Interviewer: What surface of the target does this nanobody cover?

Designer: It covers a face of strands and adjoining loops on a DUF2690 domain-containing protein from Streptomyces, where hydrophobic side chains lie among polar and charged ones. All structures and binding outcomes here come from computation, not measurement.

Interviewer: The target sequence is: MEPTATVCAQDATTAYTGRGYGVLVELRYSARCHAAWARMSGTSPGDRIMLTVQYDEENSQEYRQQTGKTAHTPMAHVDSLTGVQACAIVEGRGTVCATTQATSATTRP

The starting nanobody is: QVQLVESGGGSVQAGGSLRLSCAASGSKYRLNQLGWFRQAPGKEREGVAALVRNFGDTYYANSVKGRFTVSLDNAKNTVYLQMNSLKPEDTALYYCAAASLLRDELLDPRSYYYWGQGTQVTVSA

Predicted structure:
């Protein structure tokens, strides 16, 4: 389910961030919807974004960026963020995972 | 508990080929990061190749690019390392490694939680 097509993006916050190769990765979370998704920025077509839900791997999400400089996964329903991971695969470079707790991020889609 | 069992090592003359296999079993969670490492006597363990299960992306050390290919058979839960154009410098104990979650540095041994016991590859001049 697309996070930007729902009310869940309205209360979403960034729980974790990661940086590398000029890329930012965020683990986004909506408490209202009990939903998470991964977002990346500073990226290019061909880069991939993943949300891993370790305890419910059928609910893991992934997307290969087709255009622009950003991309995100579909939403996954999550019981908690433990075992939930957002990572970008930067084509030809490596991976970036959101591991640093975000500061003060609120109210952004 | 997770078991990683390597096979396919042996002795070969320079220019030859070998295919290593690593069968994985016993993991509670999907192993999404898979890698091959090697250690020659007196040297630090070094990353050779890695594969991210999602999308099938692969990564290689510069010393093996174009000669080695990592791949995964999902049905058999087995990762392979095809080694072509082998050189005496490739002589080492080769380890399979895995993790359930991704880490930033895929060719760094500290990014992996599970390890096999290794299989010896010896390349004679």
């Amino acid at each position: 389910m697309e996070p930007t097509a729902t009310v869940c993006a309205q209360d979403a916050t960034t729980a974790y961030t990661g940086r590398g190769y000029g890329v930012l990765v965020e683990l986004r979370y909506s408490a209202r919807c009990h939903a998470a998704w991964a977002r990346m920025s500073g990226t290019s077509p061909g880069d991939r974004i993943m949300l891993t839900v370790q305890y419910d791997e059928e609910n893991s999400q992934e997307y290969r960026q087709q255009t622009g400089k950003t991309a995100h996964t579909p939403m996954a329903h999550v019981d908690s963020l433990t075992g939930v991971q957002a990572c970008a695969i930067v084509e030809g470079r490596g991976t970036v995972c959101a591991t640093t707790q975000a500061t003060s991020a609120t109210t952004r889609p | 508990q997770v078991q990683l069992v390597e096979s396919g090592g042996g002795s070969v003359q320079a220019g030859g080929s070998l295919r290593l296999s690593c069968a994985a079993s016993g993991s509670k969670y999907r192993l999404n990061q898979l890698g091959w490492f090697r250690q020659a006597p007196g040297k630090e363990r070094e990353g050779v190749a890695a594969l991210v299960r999602n999308f099938g992306d692969t990564y290689y050390a510069n010393s093996v690019k174009g000669r080695f290919t990592v791949s995964l058979d999902n049905a058999k839960n087995t990762v392979y390392l095809q080694m072509n154009s082998l050189k005496p410098e490739d002589t080492a104990l080769y380890y399979c490694a895995a993790a359930s979650l991704l880490r930033d540095e895929l060719l760094d041994p500290r990014s992996y939680y599970y390890w096999g016991q290794g299989t010896q590859v010896t390349v004679s001049a």

Numbering is sequential along each chain. How are variants judged?

Designer: Each mutates the nanobody and is compared with the reference, the best design so far.

Interviewer: What does Asn54 to Arg do in CDR2?

Designer: It is predicted to boost binding. Asparagine lies against target Met50 and hydrogen-bonds to Glu62. Arginine keeps the Met50 contact, forms a salt bridge with Glu62, and reaches hydrogen bonds with target Thr52 and the Leu51 and Gln61 backbone. Length and positive charge probably both help. This becomes the reference.

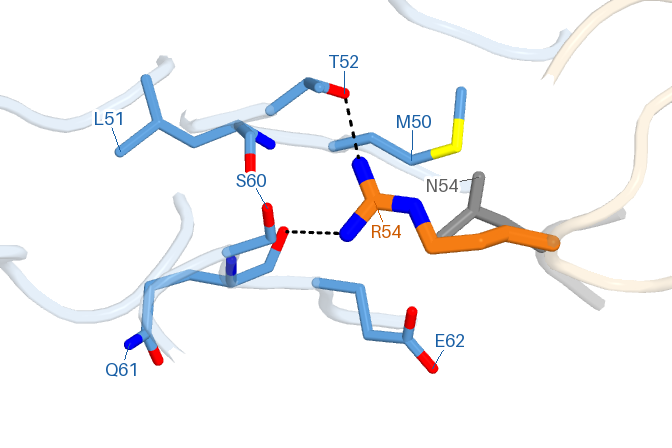
Asn54 to Arg near target Met50, Thr52 and Glu62, with the old side chain gray, the new one orange and target residues blue. In every panel, a dashed line is a polar contact in that particular model; the text follows the consensus of the predictions, so the two can differ.

Interviewer: And Asn32 to Lys, in CDR1?

Designer: That is computed to be strongly unfavorable. Asparagine hydrogen-bonds to target Glu57, whereas the lysine variant has no reliable binding pose. Its charge looks complementary, but the long side chain may not fit.

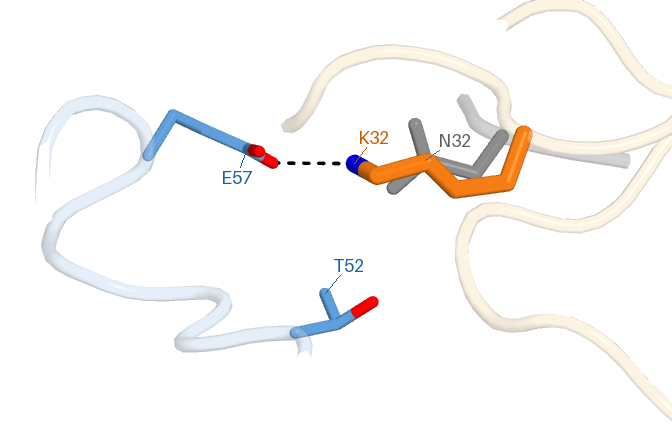
Asn32 to Lys beside target Thr52 and Glu57.

Interviewer: What about Val52 to Glu, in CDR2?

Designer: It underperforms in silico. Valine only grazes target Ile89 and Thr95. Glutamate reaches Ile89, but binder Tyr59 leaves target Gly94, and binder Arg103 loses its backbone hydrogen bond to Thr95. A charge is probably costly against this hydrophobic spot.

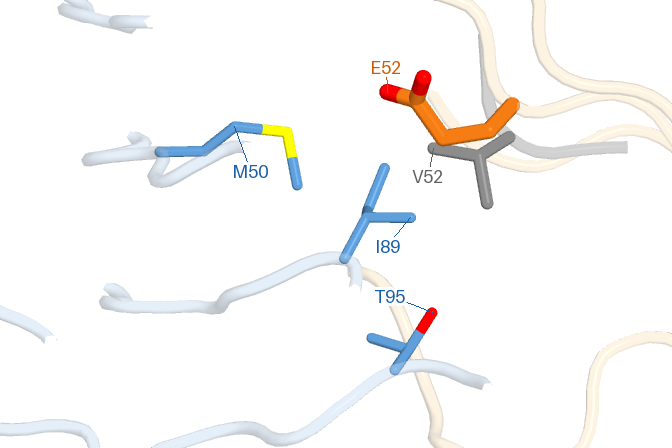
Val52 to Glu near target Met50, Ile89 and Thr95.

Interviewer: How does Tyr29 to Arg fare in CDR1?

Designer: It comes out far behind in the prediction. Both side chains rest against target Gln54 and Tyr55, so the contacts don't explain the drop.

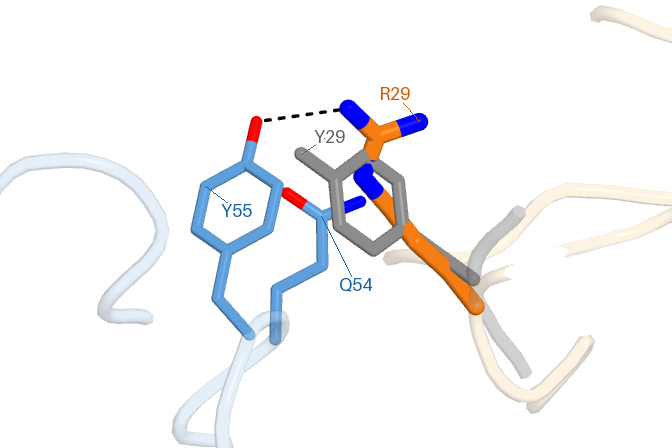
Tyr29 to Arg beside target Gln54 and Tyr55.

Interviewer: Suppose Val52 to Ile is combined with Ser100 to Asn and Arg103 to Ser in CDR3?

Designer: The predicted effect is strongly positive. Isoleucine settles against target Ile89, plausibly filling space that valine leaves open. Asn100 rests on target Gln54, where serine makes a hydrogen bond. Ser103 keeps the backbone hydrogen bond to target Thr95, which needs no long side chain. No single mutation can be credited, and all three enter the reference.

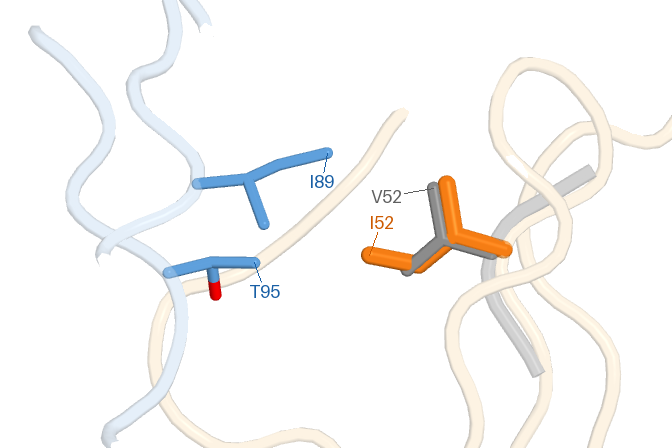
Val52 to Ile near target Ile89 and Thr95.

Interviewer: What about Tyr29 to Ile, Arg54 to Lys and, in CDR3, Asp104 to Asn?

Designer: Together they are predicted to diminish binding. Ile29 gives up target Gln54 and Tyr55 and only brushes Glu57. Lys54 retains Met50 and the Glu62 salt bridge. Asn104 still hydrogen-bonds to the target's Cys97 backbone but leaves Val96. A hydrogen bond to Glu57 also passes from binder Asn32 to Asn100. Lost packing may matter, though the causes can't be separated.

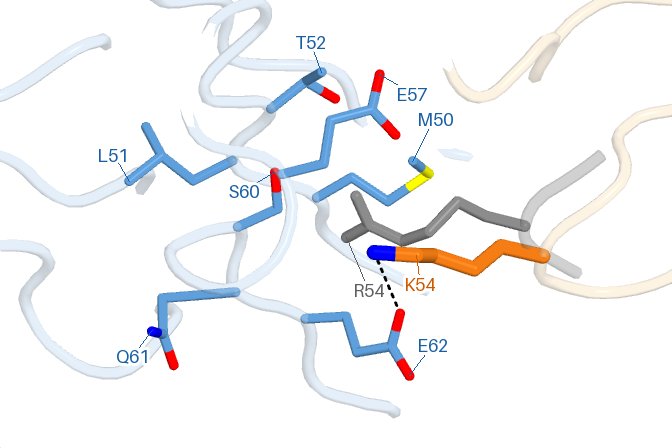
Arg54 to Lys near target Met50 and Glu62.

Interviewer: And Asn100 to Thr, Leu101 to Trp and Tyr113 to Arg, all in CDR3?

Designer: This variant underperforms badly in silico. Thr100 hydrogen-bonds to target Gln54. Leu101 sits among target Thr52, Gln54 and Gln85, whereas tryptophan leaves Thr52 and extends to Gly83 and Val84, perhaps too bulky for leucine's place. Neither residue at binder position 113 contacts the target consistently.

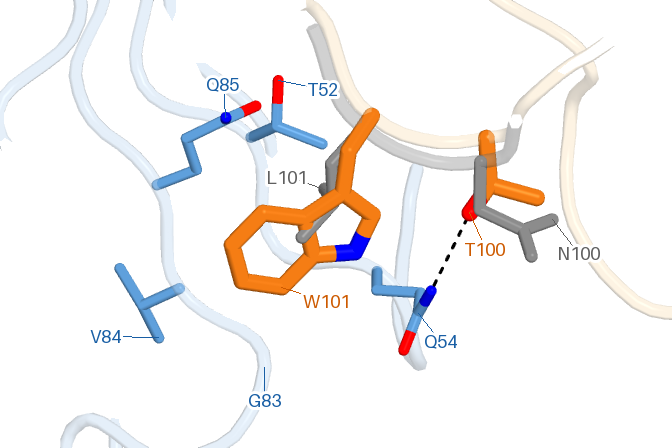
Leu101 to Trp and Asn100 to Thr near target Thr52, Gln54 and Gln85.

Interviewer: What happens with Tyr59 to Asp, in CDR2?

Designer: The predicted effect is strongly negative. Tyrosine lies on target Gly94, whose lack of a side chain lets a ring come close. The short, charged aspartate makes no lasting contact. CDR3 also loses its contacts with target Gln54 and its backbone bond to Thr95, suggesting that tyrosine steadies the wider interface.

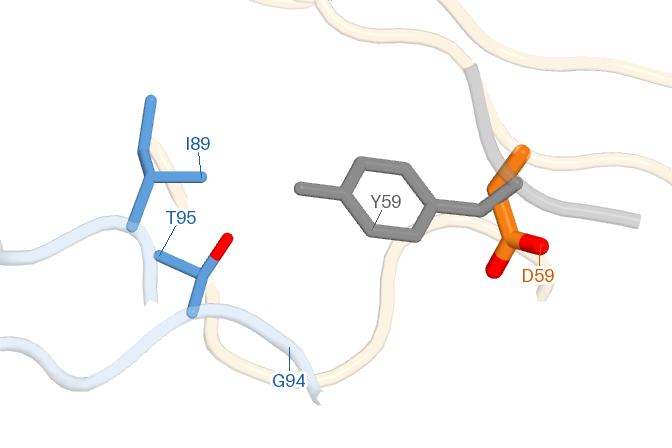
Tyr59 to Asp near target Ile89, Gly94 and Thr95.

Interviewer: And Arg54 to Trp?

Designer: It is computed to be highly unfavorable. Tryptophan touches target Met50, Ser60 and Glu62 but cannot form arginine's salt bridge, and binder Leu101 slips off target Gln54. Bulk apparently cannot replace the charge pairing.

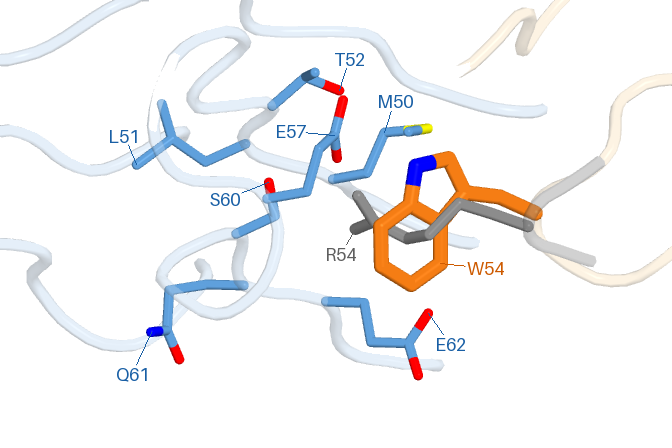
Arg54 to Trp near target Met50, Ser60 and Glu62.

Interviewer: What about Asn32 to His and Gln33 to Leu in CDR1, with Ala99 to Leu in CDR3?

Designer: The trio comes out ahead in the prediction and is carried forward. Histidine keeps the hydrogen bond to target Glu57 and adds packing against it and Thr52. Binder positions 33 and 99 have no persistent target contact before or after, so any effect is probably indirect. Binder Leu102 trades target Met50 for Ile89, and Leu106 gains Thr95, while binder Tyr29 leaves Gln54 and Arg30 loses its Glu57 salt bridge.

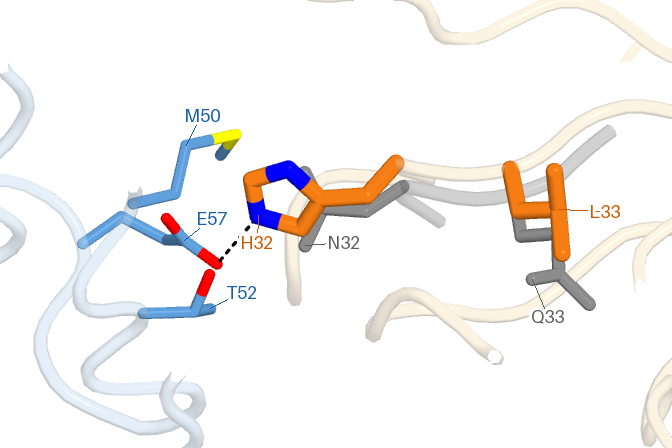
Asn32 to His and Gln33 to Leu, with target Met50, Thr52 and Glu57.

Interviewer: What if only His32 to Asn is made?

Designer: That reversal is predicted to diminish binding. Asparagine merely skims target Met50, Thr52 and Glu57, losing the packing and hydrogen bond. This isolates a contribution from histidine, whose compact ring probably suits the space. His32 stays.

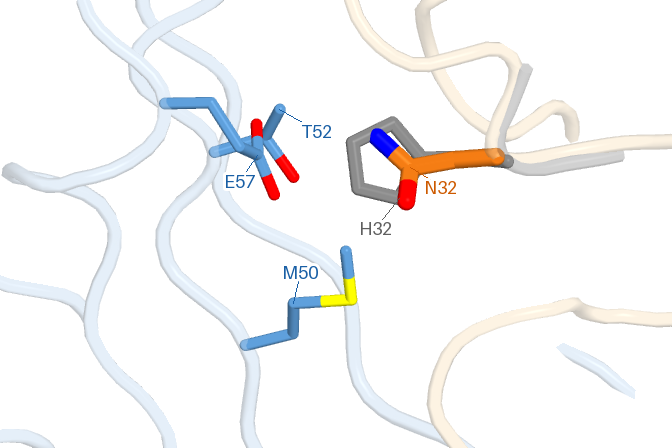
His32 to Asn near target Met50, Thr52 and Glu57.

Interviewer: How about Tyr29 to Arg with Leu101 to Ser and, also in CDR3, Leu106 to Tyr?

Designer: The variant falls far behind in the prediction. Arg29 exchanges target Tyr55 for a salt bridge with Glu58. Ser101 hydrogen-bonds to target Gln54 but abandons Thr52 and Gln85, while Tyr106 keeps leucine's Thr95 contact. Binder His32 also loses its Glu57 hydrogen bond. The new polar bonds seem unable to offset these losses.

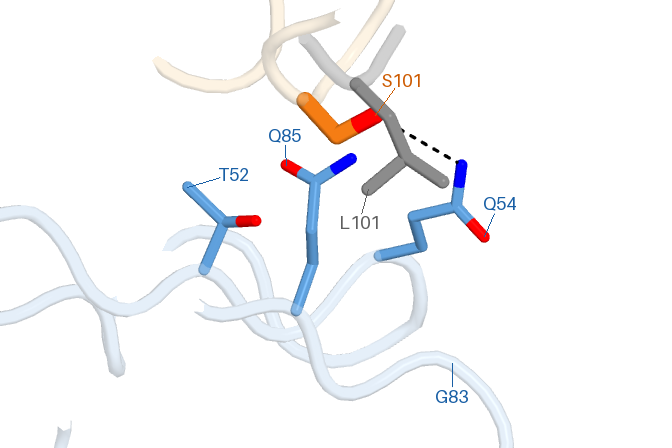
Leu101 to Ser near target Thr52, Gln54 and Gln85.

Interviewer: And Arg54 to Thr, Asp104 to Asn and Leu106 to Trp?

Designer: Their predicted effect is sharply negative. Thr54 touches target Met50 and Glu62 without a salt bridge. Asn104 leaves target Cys97 and hardly reaches Thr95. Trp106 adds contact with target Gly94 and a hydrogen bond to Thr95, but binder Tyr59 and Ser103 lose their holds on those same residues, so it may displace them.

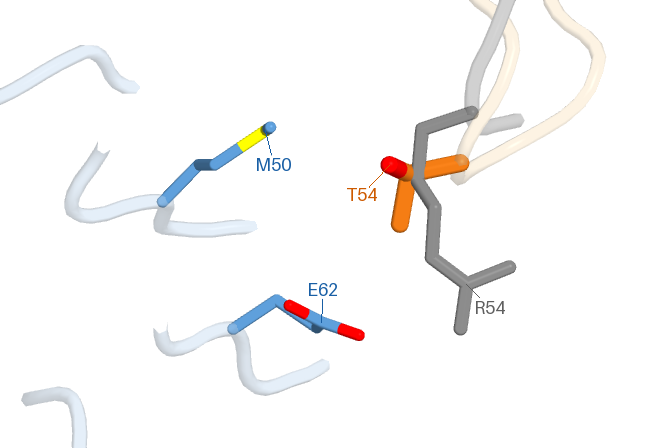
Arg54 to Thr beside target Met50 and Glu62.

Interviewer: What of Tyr59 to Trp, with Leu102 to Tyr and Ser103 to Tyr in CDR3?

Designer: They are computed to be very unfavorable, and no dependable pose emerges. In the reference, Tyr59 covers target Gly94, Leu102 rests on Cys87 and Ile89, and Leu102 and Ser103 make backbone hydrogen bonds to Gln85 and Thr95. Three larger side chains may prevent that close approach.

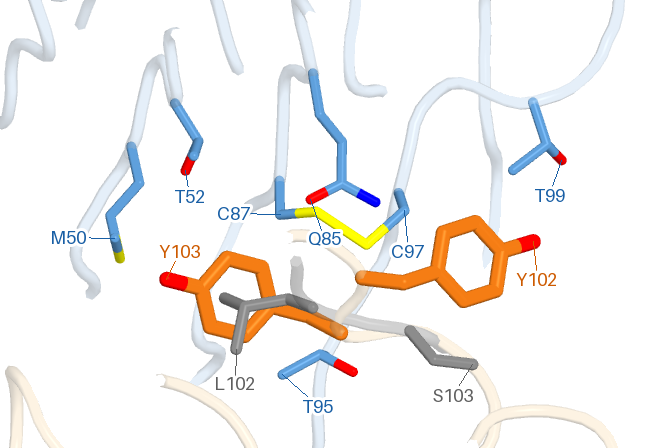
Leu102 to Tyr and Ser103 to Tyr, laid onto the reference pose near target Gln85, Cys87 and Thr95.

Interviewer: And Phe55 to Pro, in CDR2?

Designer: It is predicted to diminish binding greatly. Phenylalanine spans target Arg48, Met50, Glu62 and Ile89, while proline keeps only Arg48 and Ile89. Binder Asp57 also loses its salt bridge to Arg48. Proline offers less surface and may distort the loop.

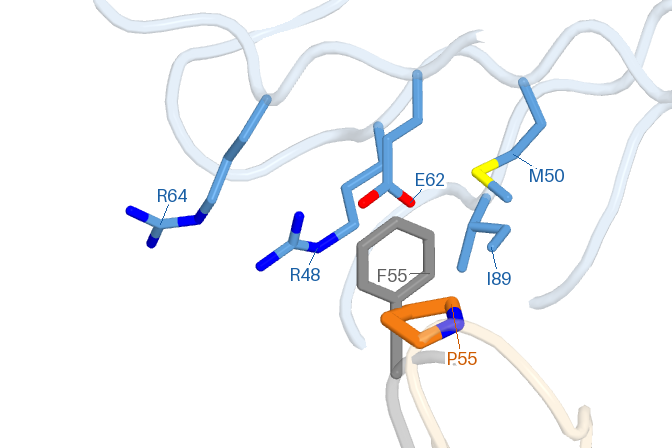
Phe55 to Pro near target Arg48, Met50, Glu62 and Ile89.

Interviewer: What about Tyr29 to Arg, Leu102 to Phe and Asp104 to Glu?

Designer: That combination underperforms heavily in silico. Arg29 leaves target Tyr55 and only grazes Gln54 and Glu57. Phe102 keeps target Gln85 and Cys87 but swaps Ile89 for Met50. Glu104 adds target Val96 and a hydrogen bond to the Cys97 backbone, yet binder Tyr59 and Ser103 lose Gly94 and Thr95. Arg29 is unfavorable alone in an earlier variant, so the other mutations are hard to judge.

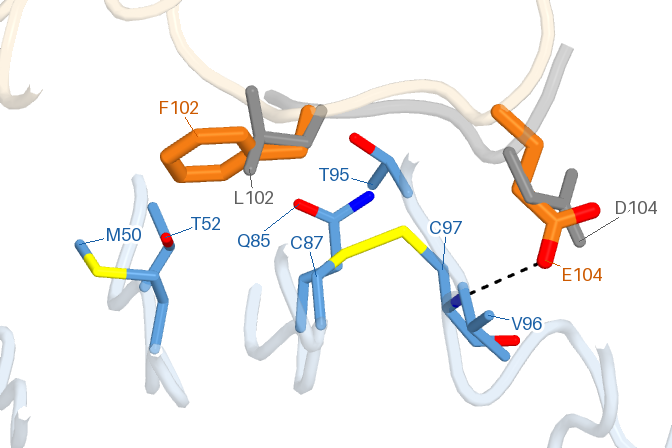
Leu102 to Phe and Asp104 to Glu near target Met50, Cys87, Val96 and Cys97.

Interviewer: And Asn100 to Leu, Ser103 to Tyr and Asp104 to Thr?

Designer: This comes out far behind in the prediction, with no trustworthy pose. The original residues contact target Gln54, Thr95 and Cys97, respectively. Leucine's side chain cannot make Asn100's hydrogen bond, and tyrosine may crowd the strand. Both variants with Tyr103 lack a reliable pose, though neither isolates it.

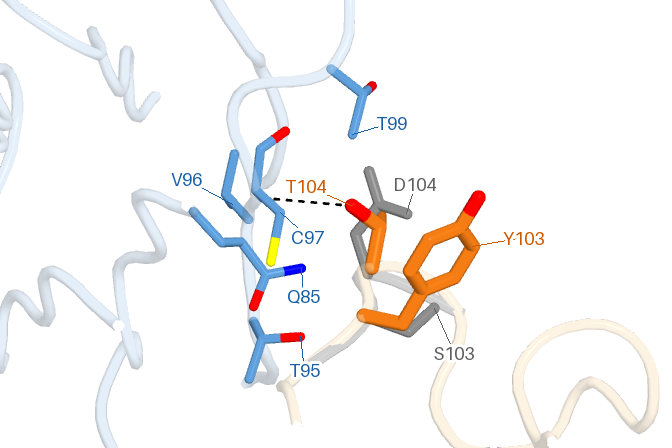
Asp104 to Thr and Ser103 to Tyr near target Thr95, Val96 and Cys97.

Interviewer: Which design is best overall?

Designer: The reference carrying His32, Leu33, Ile52, Arg54, Leu99, Asn100 and Ser103. It is predicted to bind far better than the start, with a confidently modelled interface.

Its sequence is: QVQLVESGGGSVQAGGSLRLSCAASGSKYRLHLLGWFRQAPGKEREGVAALIRRFGDTYYANSVKGRFTVSLDNAKNTVYLQMNSLKPEDTALYYCAALNLLSDELLDPRSYYYWGQGTQVTVSA

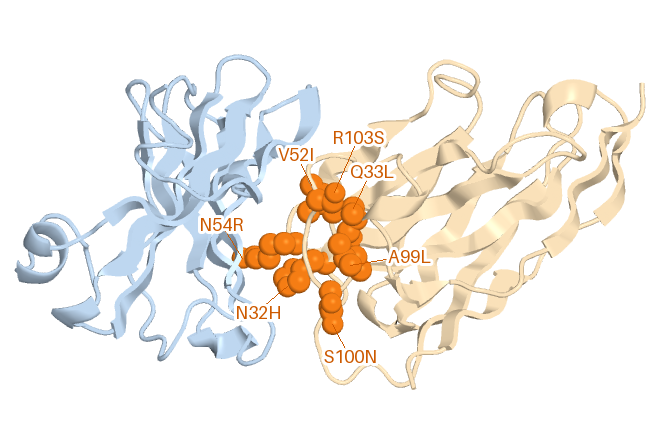
The whole final complex, with the target pale blue, the binder pale orange and side chains that differ from the start as orange spheres.

Interviewer: So what does this target want from a binder?

Designer: The predictions favor hydrophobic cover with well-placed polar partners. In CDR2, that means a long, positive Arg54 at target Glu62, aromatic Phe55 over Met50, Tyr59 on Gly94, and Asp57 paired with Arg48. In CDR1, they favor Tyr29 against target Tyr55 and His32 between Thr52 and Glu57.

With less certainty, because these mutations come in groups, they favor Ile52 against target Ile89, polar Asn100 at Gln54, leucines at binder positions 101 and 102, and a small Ser103, preserving the backbone hydrogen bonds to target Gln85 and Thr95.

In the binder, they argue against acidic residues at 52 or 59, arginine at 29, lysine at 32, tryptophan at 54, proline at 55 and, tentatively, large rings at 101 to 103.